The site on this target, a RelE/ParE family toxin of a type II toxin-antitoxin system from Balneolaceae, mixes greasy side chains with lysines and arginines, many of them on loops. A binder has to cover the nonpolar surface without stranding those charges away from water or a partner.

Target sequence: MAEKLPVIWSRESSAKVEEIKAYLLEEWSKKEVESFLKELKSFEDRIELFPKLYPASQKRSNMRKAVITKQQSVIYQVLESTIQIVTILDNRQDN

Starting design, an 82-residue minibinder: SEEEQDELLKKIKFQLKQEEKQLKIELIILKEALKESKNKKTRKKIRYEIKQTDEQLKDNRAQLKYVRQEIAERAEEKKKKQ

Here is the predicted structure of the unmutated complex.
């Protein structure tokens, strides 16, 4: 039985979203920004219902990594009553 | 709604099956490239990519197992409500 868990975006993860949006808009276009946001929303919709869908870290079972696009992955935690978005990894900037 | 959640699960399952297919094809391509490569640096990179692709396939299969279990649990709960 799946009940929605609140998804909480940390200050760091929210800042990463804005940083990625700025990068995509500057180096690509508004279309790429919209695609990224759509993928992010899709991810959020999935985990609020199915928090354990994405694989856990081998070292820490409460930390999970979701590949969102070829260049972005989201790191999140499933807590007792919430889901915490810890950070976003962006390979485009680091190559 | 419960119906929207069931539809989402089926969509996720379909996407994971498509991903599994793509990962298997990618693995075949990488193994073929390894057989044809003679350069030591290139061979090392290909082996690394094979390892990464294999790990992604393991993760994909774990996700499929999770989704199948959720679908089965929801089907069982529906029987109890009726």

Structures and outcomes alike were computed, not measured, with each effect resting on a model's assessment of the interface. Each variant was built on the best design so far, called the reference, and compared with it.

At the start, the binder's first helix met target L49 through Q5, F50 through L8, L9 and I12, and R46 through I12 and a hydrogen bond from Q15. On its second helix, D59, Q63 and Y66 covered target F50, K52, L53 and P55.

## Variant 1

I12→F + E55→I + E70→R was predicted to bind far worse. Binder I12 had nestled against target R46, F50 and L53, while the two glutamates had made little or no contact. A rigid ring may have crowded that spot, but the model could not place the variant reliably, leaving the cause open.

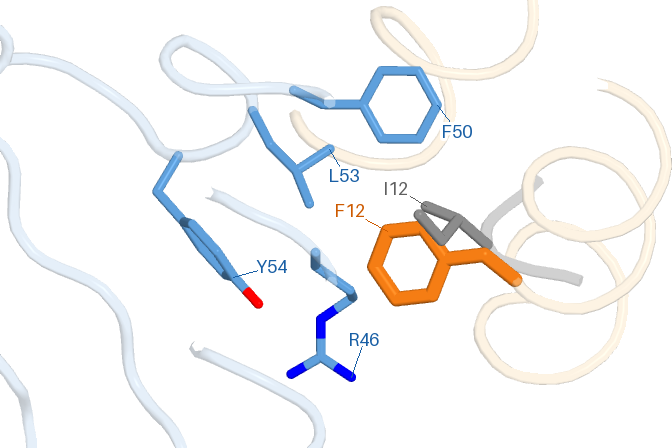
I12→F beside target R46, F50, L53 and Y54, with the old side chain gray, the new one orange and target residues blue. Dashes in these pictures mark polar contacts in a single prediction; the description keeps to bonds found in a majority of the models.

## Variant 2

I12→M + D59→F + E73→D was also predicted to bind worse. Methionine is more flexible than isoleucine, and phenylalanine put a large ring where binder D59 had touched target P55. Binder E73 had only grazed target M1. No dependable arrangement emerged to separate these effects.

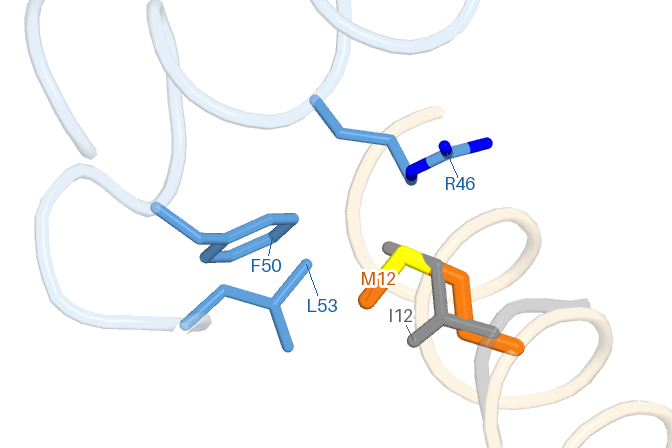
I12→M with target R46, F50 and L53.

## Variant 3

With Q5→Y + Q63→D, predicted binding was far worse. Binder Q5 had rested on target L49, and Q63 on L53 and P55. A charge beside those nonpolar residues could be costly, as could the bulkier tyrosine, but the variant's placement was uncertain.

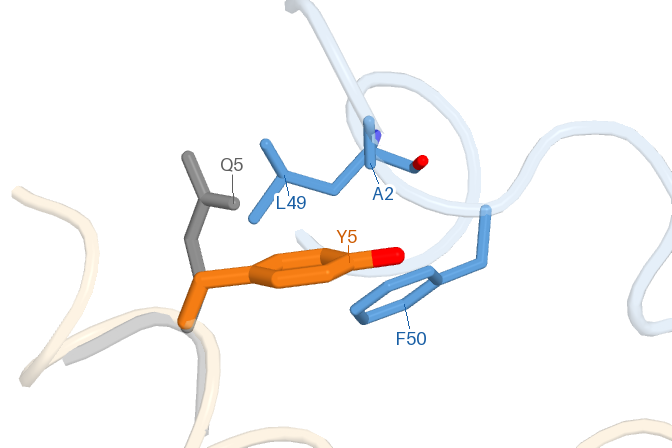
Q5→Y near target A2, L49 and F50, with the variant laid onto the earlier pose.

## Variant 4

D59→F + Q63→L + Y66→I was expected to bind far worse. All three original residues had touched the target's F50 to P55 loop, and the new set gave no trustworthy complex. Added hydrophobicity apparently could not substitute for their shapes or polar groups.

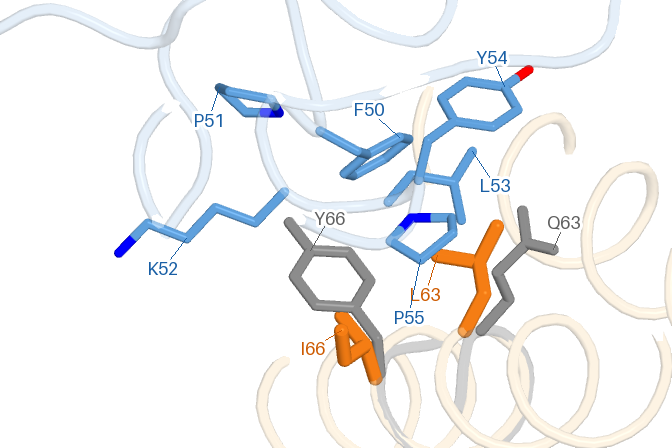
Q63→L + Y66→I along target F50 to P55, with the variant laid onto the earlier pose.

## Variant 5

The model predicted far worse binding for I12→Y + Q63→W + Y66→I and settled on no position for it. Each replaced residue had contacted target L53. Two new rings and the loss of another may have spoiled the fit around it.

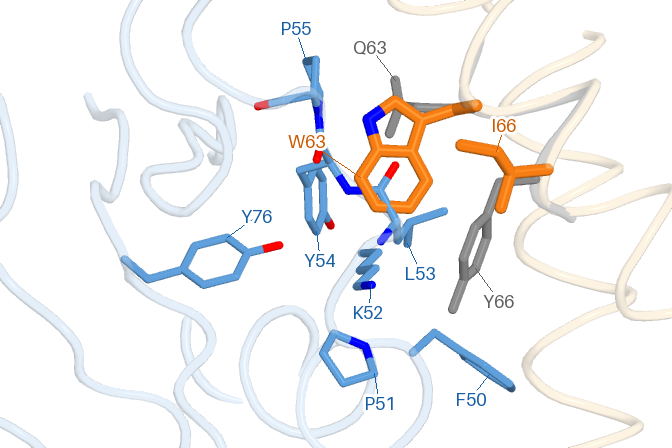
Q63→W + Y66→I by target F50 to P55 and Y76, with the variant laid onto the earlier pose.

## Variant 6

Q5→M + I12→Y + Y66→F was likewise predicted to bind far worse, with no reliable geometry. Binder Y66, which had lain across target F50, K52 and L53, lost only its hydroxyl. Every variant replacing I12 had fared worse, which suggested a tight fit there, although other replacements always came along.

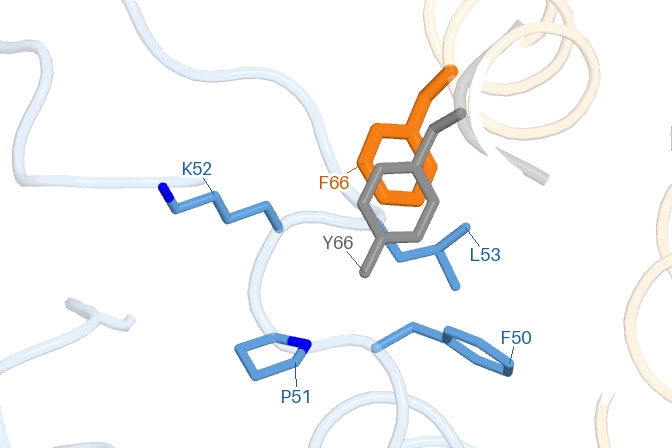
Y66→F with target F50, P51, K52 and L53.

## Variant 7

Q69→A was predicted to bind better and became the reference. Neither side chain made a lasting contact with the target, so the interface did not explain the gain. Alanine favors helices and may have steadied the binder's second helix.

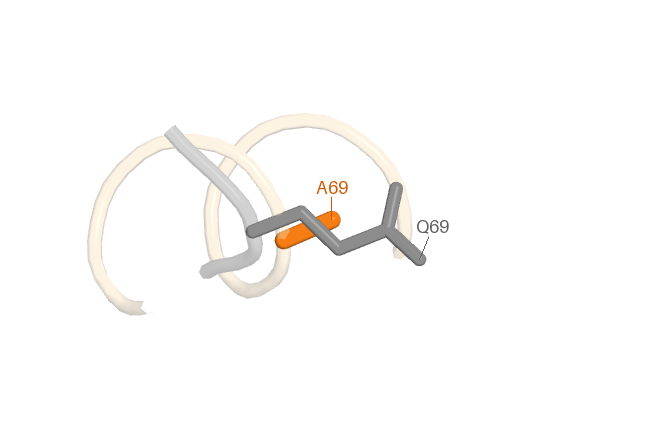
Q69→A, with no target residue near enough to be drawn.

## Variant 8

Q52→I + D59→Q was predicted to bind better still and was carried forward. Binder Q52 had lacked a stable contact, whereas I52 leaned on target K70 and N91. Where D59 had touched only target P55, the longer, neutral Q59 also reached Y54 and V67 and hydrogen-bonded to the V67 backbone.

The binder shifted as well. Its E26 and E55 formed salt bridges with target K70 and K65 respectively, its Y48 met target R92, and its I12 left target L53. The broader footprint probably helped, though neither replacement could be credited alone.

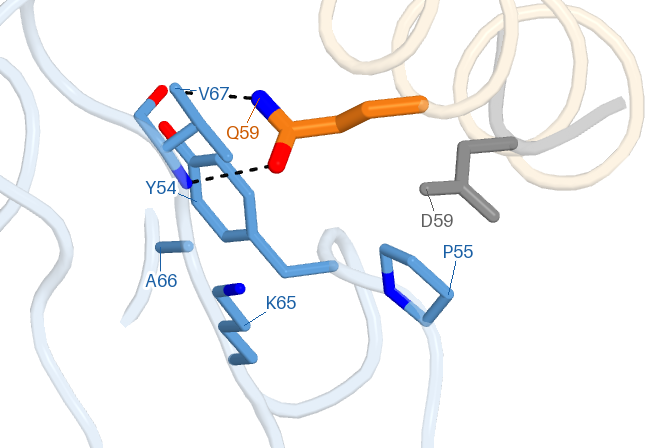
D59→Q among target Y54, P55, K65, A66 and V67.

## Variant 9

L8→T + Q22→K + Y48→F became the next reference, as it was predicted to bind better. Binder T8 touched target L49 as well as L8's partner F50, and position 22 stayed out of contact. Binder F48 remained against target N91 and R92 but lacked the tyrosine's hydrogen bond to the N91 backbone, so that bond seemed dispensable. Binder I52 also reached target V67, adding a nonpolar contact.

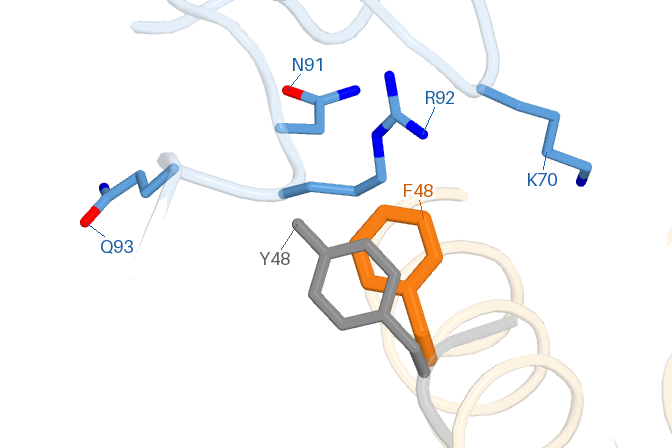
Y48→F beside target K70, N91, R92 and Q93.

## Variant 10

For Q5→T + L9→I, the prediction was far worse binding. The shorter T5 only brushed target A2 and L49, while I9 still touched target F50. Binder E19 gained a salt bridge to target R46, and binder V67 and E70 met F50. Meanwhile, binder I52, T53 and E55 lost their respective interactions with target V67, K70 and K65. Gains around F50 seemingly came at the expense of the site's other end.

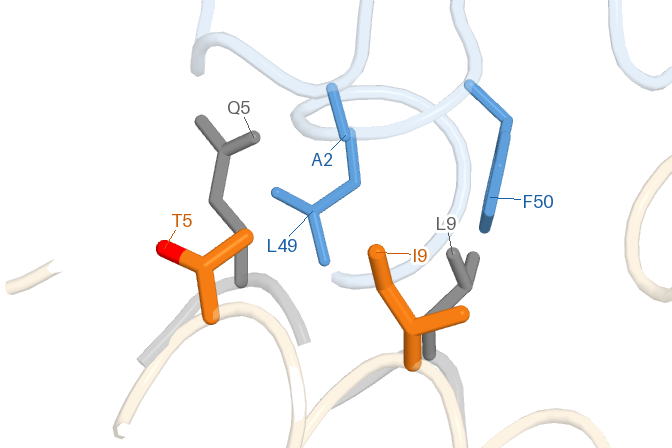
Q5→T + L9→I near target A2, L49 and F50, with the old binder laid onto the new pose.

## Variant 11

L9→F + E49→Y + Q56→W was predicted to bind far worse. Binder F9 stayed on target F50, and Y49 made fuller contact with target K70 than E49 had. Binder W56 spread across target V67 to K70 but gave up Q56's hydrogen bond to K70. Binder T53 lost its bond to that lysine too, and I52 left target V67. The extra aromatic surface may have been a poor trade for those polar partners.

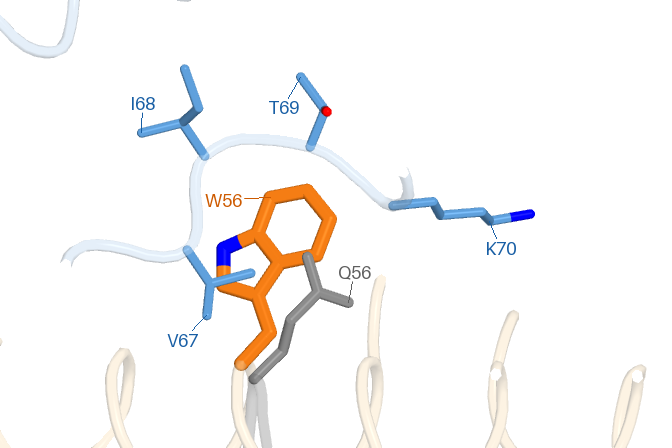
Q56→W against target V67, I68, T69 and K70.

## Variant 12

Q5→T + L9→I + K10→E was expected to bind worse. Binder T5 scarcely reached target L49, and the gains of variant 10 recurred. Binder I52, Q56 and Y66 lost packing with target V67, K70 and K52 respectively. Position 10 stayed off the target, so it offered no direct explanation for the milder setback.

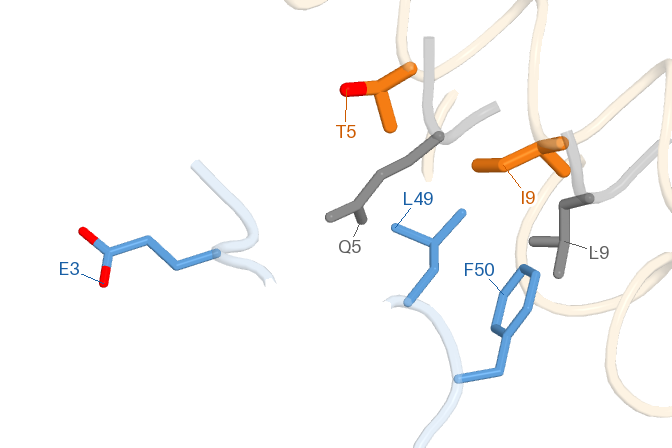
Q5→T + L9→I with target E3, L49 and F50.

## Variant 13

Predicted binding was far worse with L9→I + I46→L. Binder position 46 made no persistent contact either way, and I9 remained on target F50. The same gains around R46 and F50 appeared, while binder I52 left target V67 and Y66 left target K52. Isoleucine branches closer to the backbone than leucine, which may have altered how the helix sat on F50.

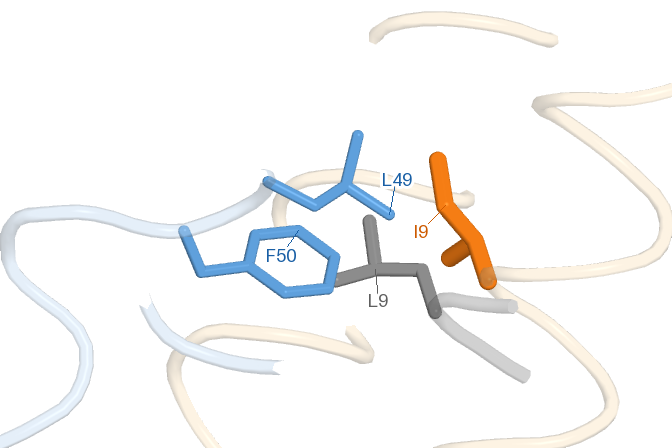
L9→I next to target L49 and F50.

## Variant 14

Q5→T + K45→D + K51→R was predicted to bind better and took over as the reference. Binder K45 had had no partner, but D45 formed a salt bridge with target R92, plausibly turning repulsion into attraction. Position 5 moved from target L49 to F50, binder E2 hydrogen-bonded to the target M1 backbone, and position 51 stayed clear. T5 was thus tolerable here, casting more suspicion on I9 in variants 10 and 12.

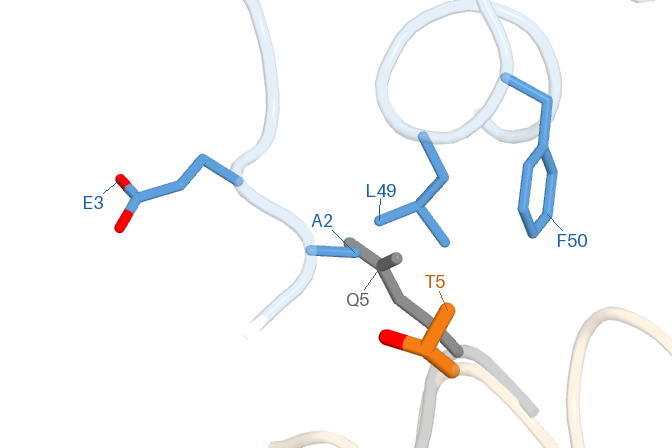
Q5→T near target A2, E3, L49 and F50.

## Variant 15

L9→I + S37→T was predicted to bind worse. Position 37, in a binder loop, had no contact before or after. Binder I9 touched target F50 and the familiar gains returned, but binder T5 lost F50 and E2 lost its bond to target M1.

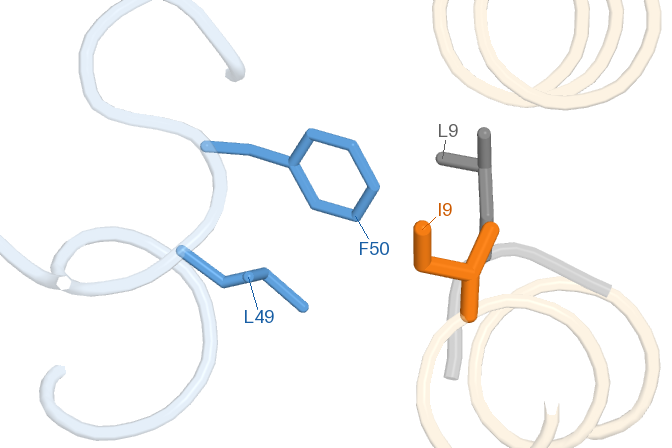
L9→I beside target L49 and F50.

## Variant 16

The model also predicted worse binding for L9→I + K79→A. Binder position 79 stayed away from the target. The changes of variant 15 repeated, and binder Q56 no longer rested on target K70. Although L9→I was never tested alone, the same rearrangement with different companions pointed to it as the cause.

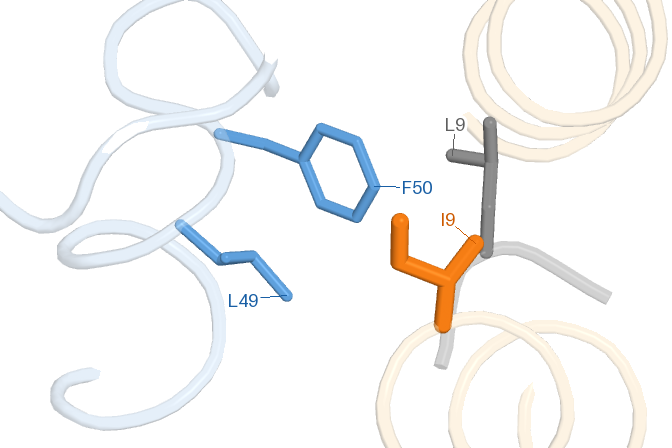
L9→I with target L49 and F50.

## Variant 17

T5→D + D45→L + Q56→W was predicted to bind worse. Binder D5 only skimmed target A2, L49 and F50, and L45 could not keep the salt bridge to target R92. As in variant 11, W56 covered more surface while both it and binder T53 lacked hydrogen bonds to target K70. A new salt bridge from binder E49 to K70 and a contact from Q59 to target A66 apparently did not compensate.

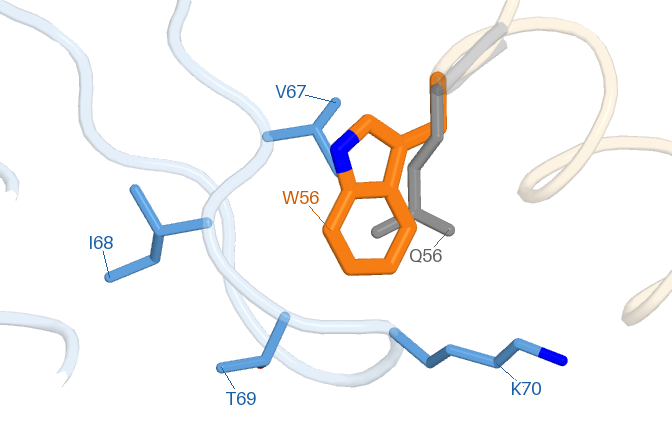
Q56→W across target V67, I68, T69 and K70.

## What the predictions favor

The best design was variant 14, which retained the replacements of variants 7, 8 and 9 and was predicted to bind far better than the start, with a confidently modelled interface.

Final sequence: SEEETDETLKKIKFQLKQEEKKLKIELIILKEALKESKNKKTRKDIRFEIRITDEQLKQNRAQLKYVRAEIAERAEEKKKKQ

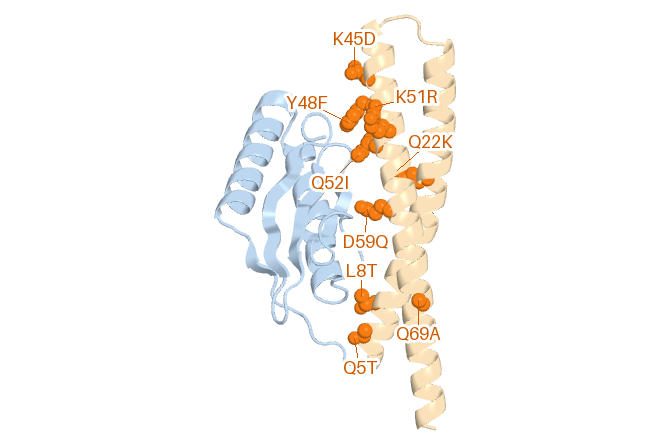
The final complex, with the target pale blue, the binder pale orange and side chains that differ from the start as orange spheres.

The predictions favor covering both ends of this site. At one end, target F50 is surrounded by binder T5, L9, I12 and Y66, with Q15 hydrogen-bonding to target R46 and Q63 lying against target L53 and Y54. In the middle, a neutral polar side chain such as binder Q59 can reach the target V67 backbone. At the other end, nonpolar binder I52 covers target V67, K70 and N91, and F48 covers N91 and R92.

The target's basic residues appear to want polar partners: binder D45 for R92, E55 for K65, and E26, T53 and Q56 for K70. The predictions disfavor isoleucine or phenylalanine at binder position 9, tryptophan at 56, and the combinations that disturbed I12, Q63 or Y66. Most of these lessons came from grouped replacements and remain inferences, but extra bulk or new local contacts repeatedly failed to help when established interactions were lost.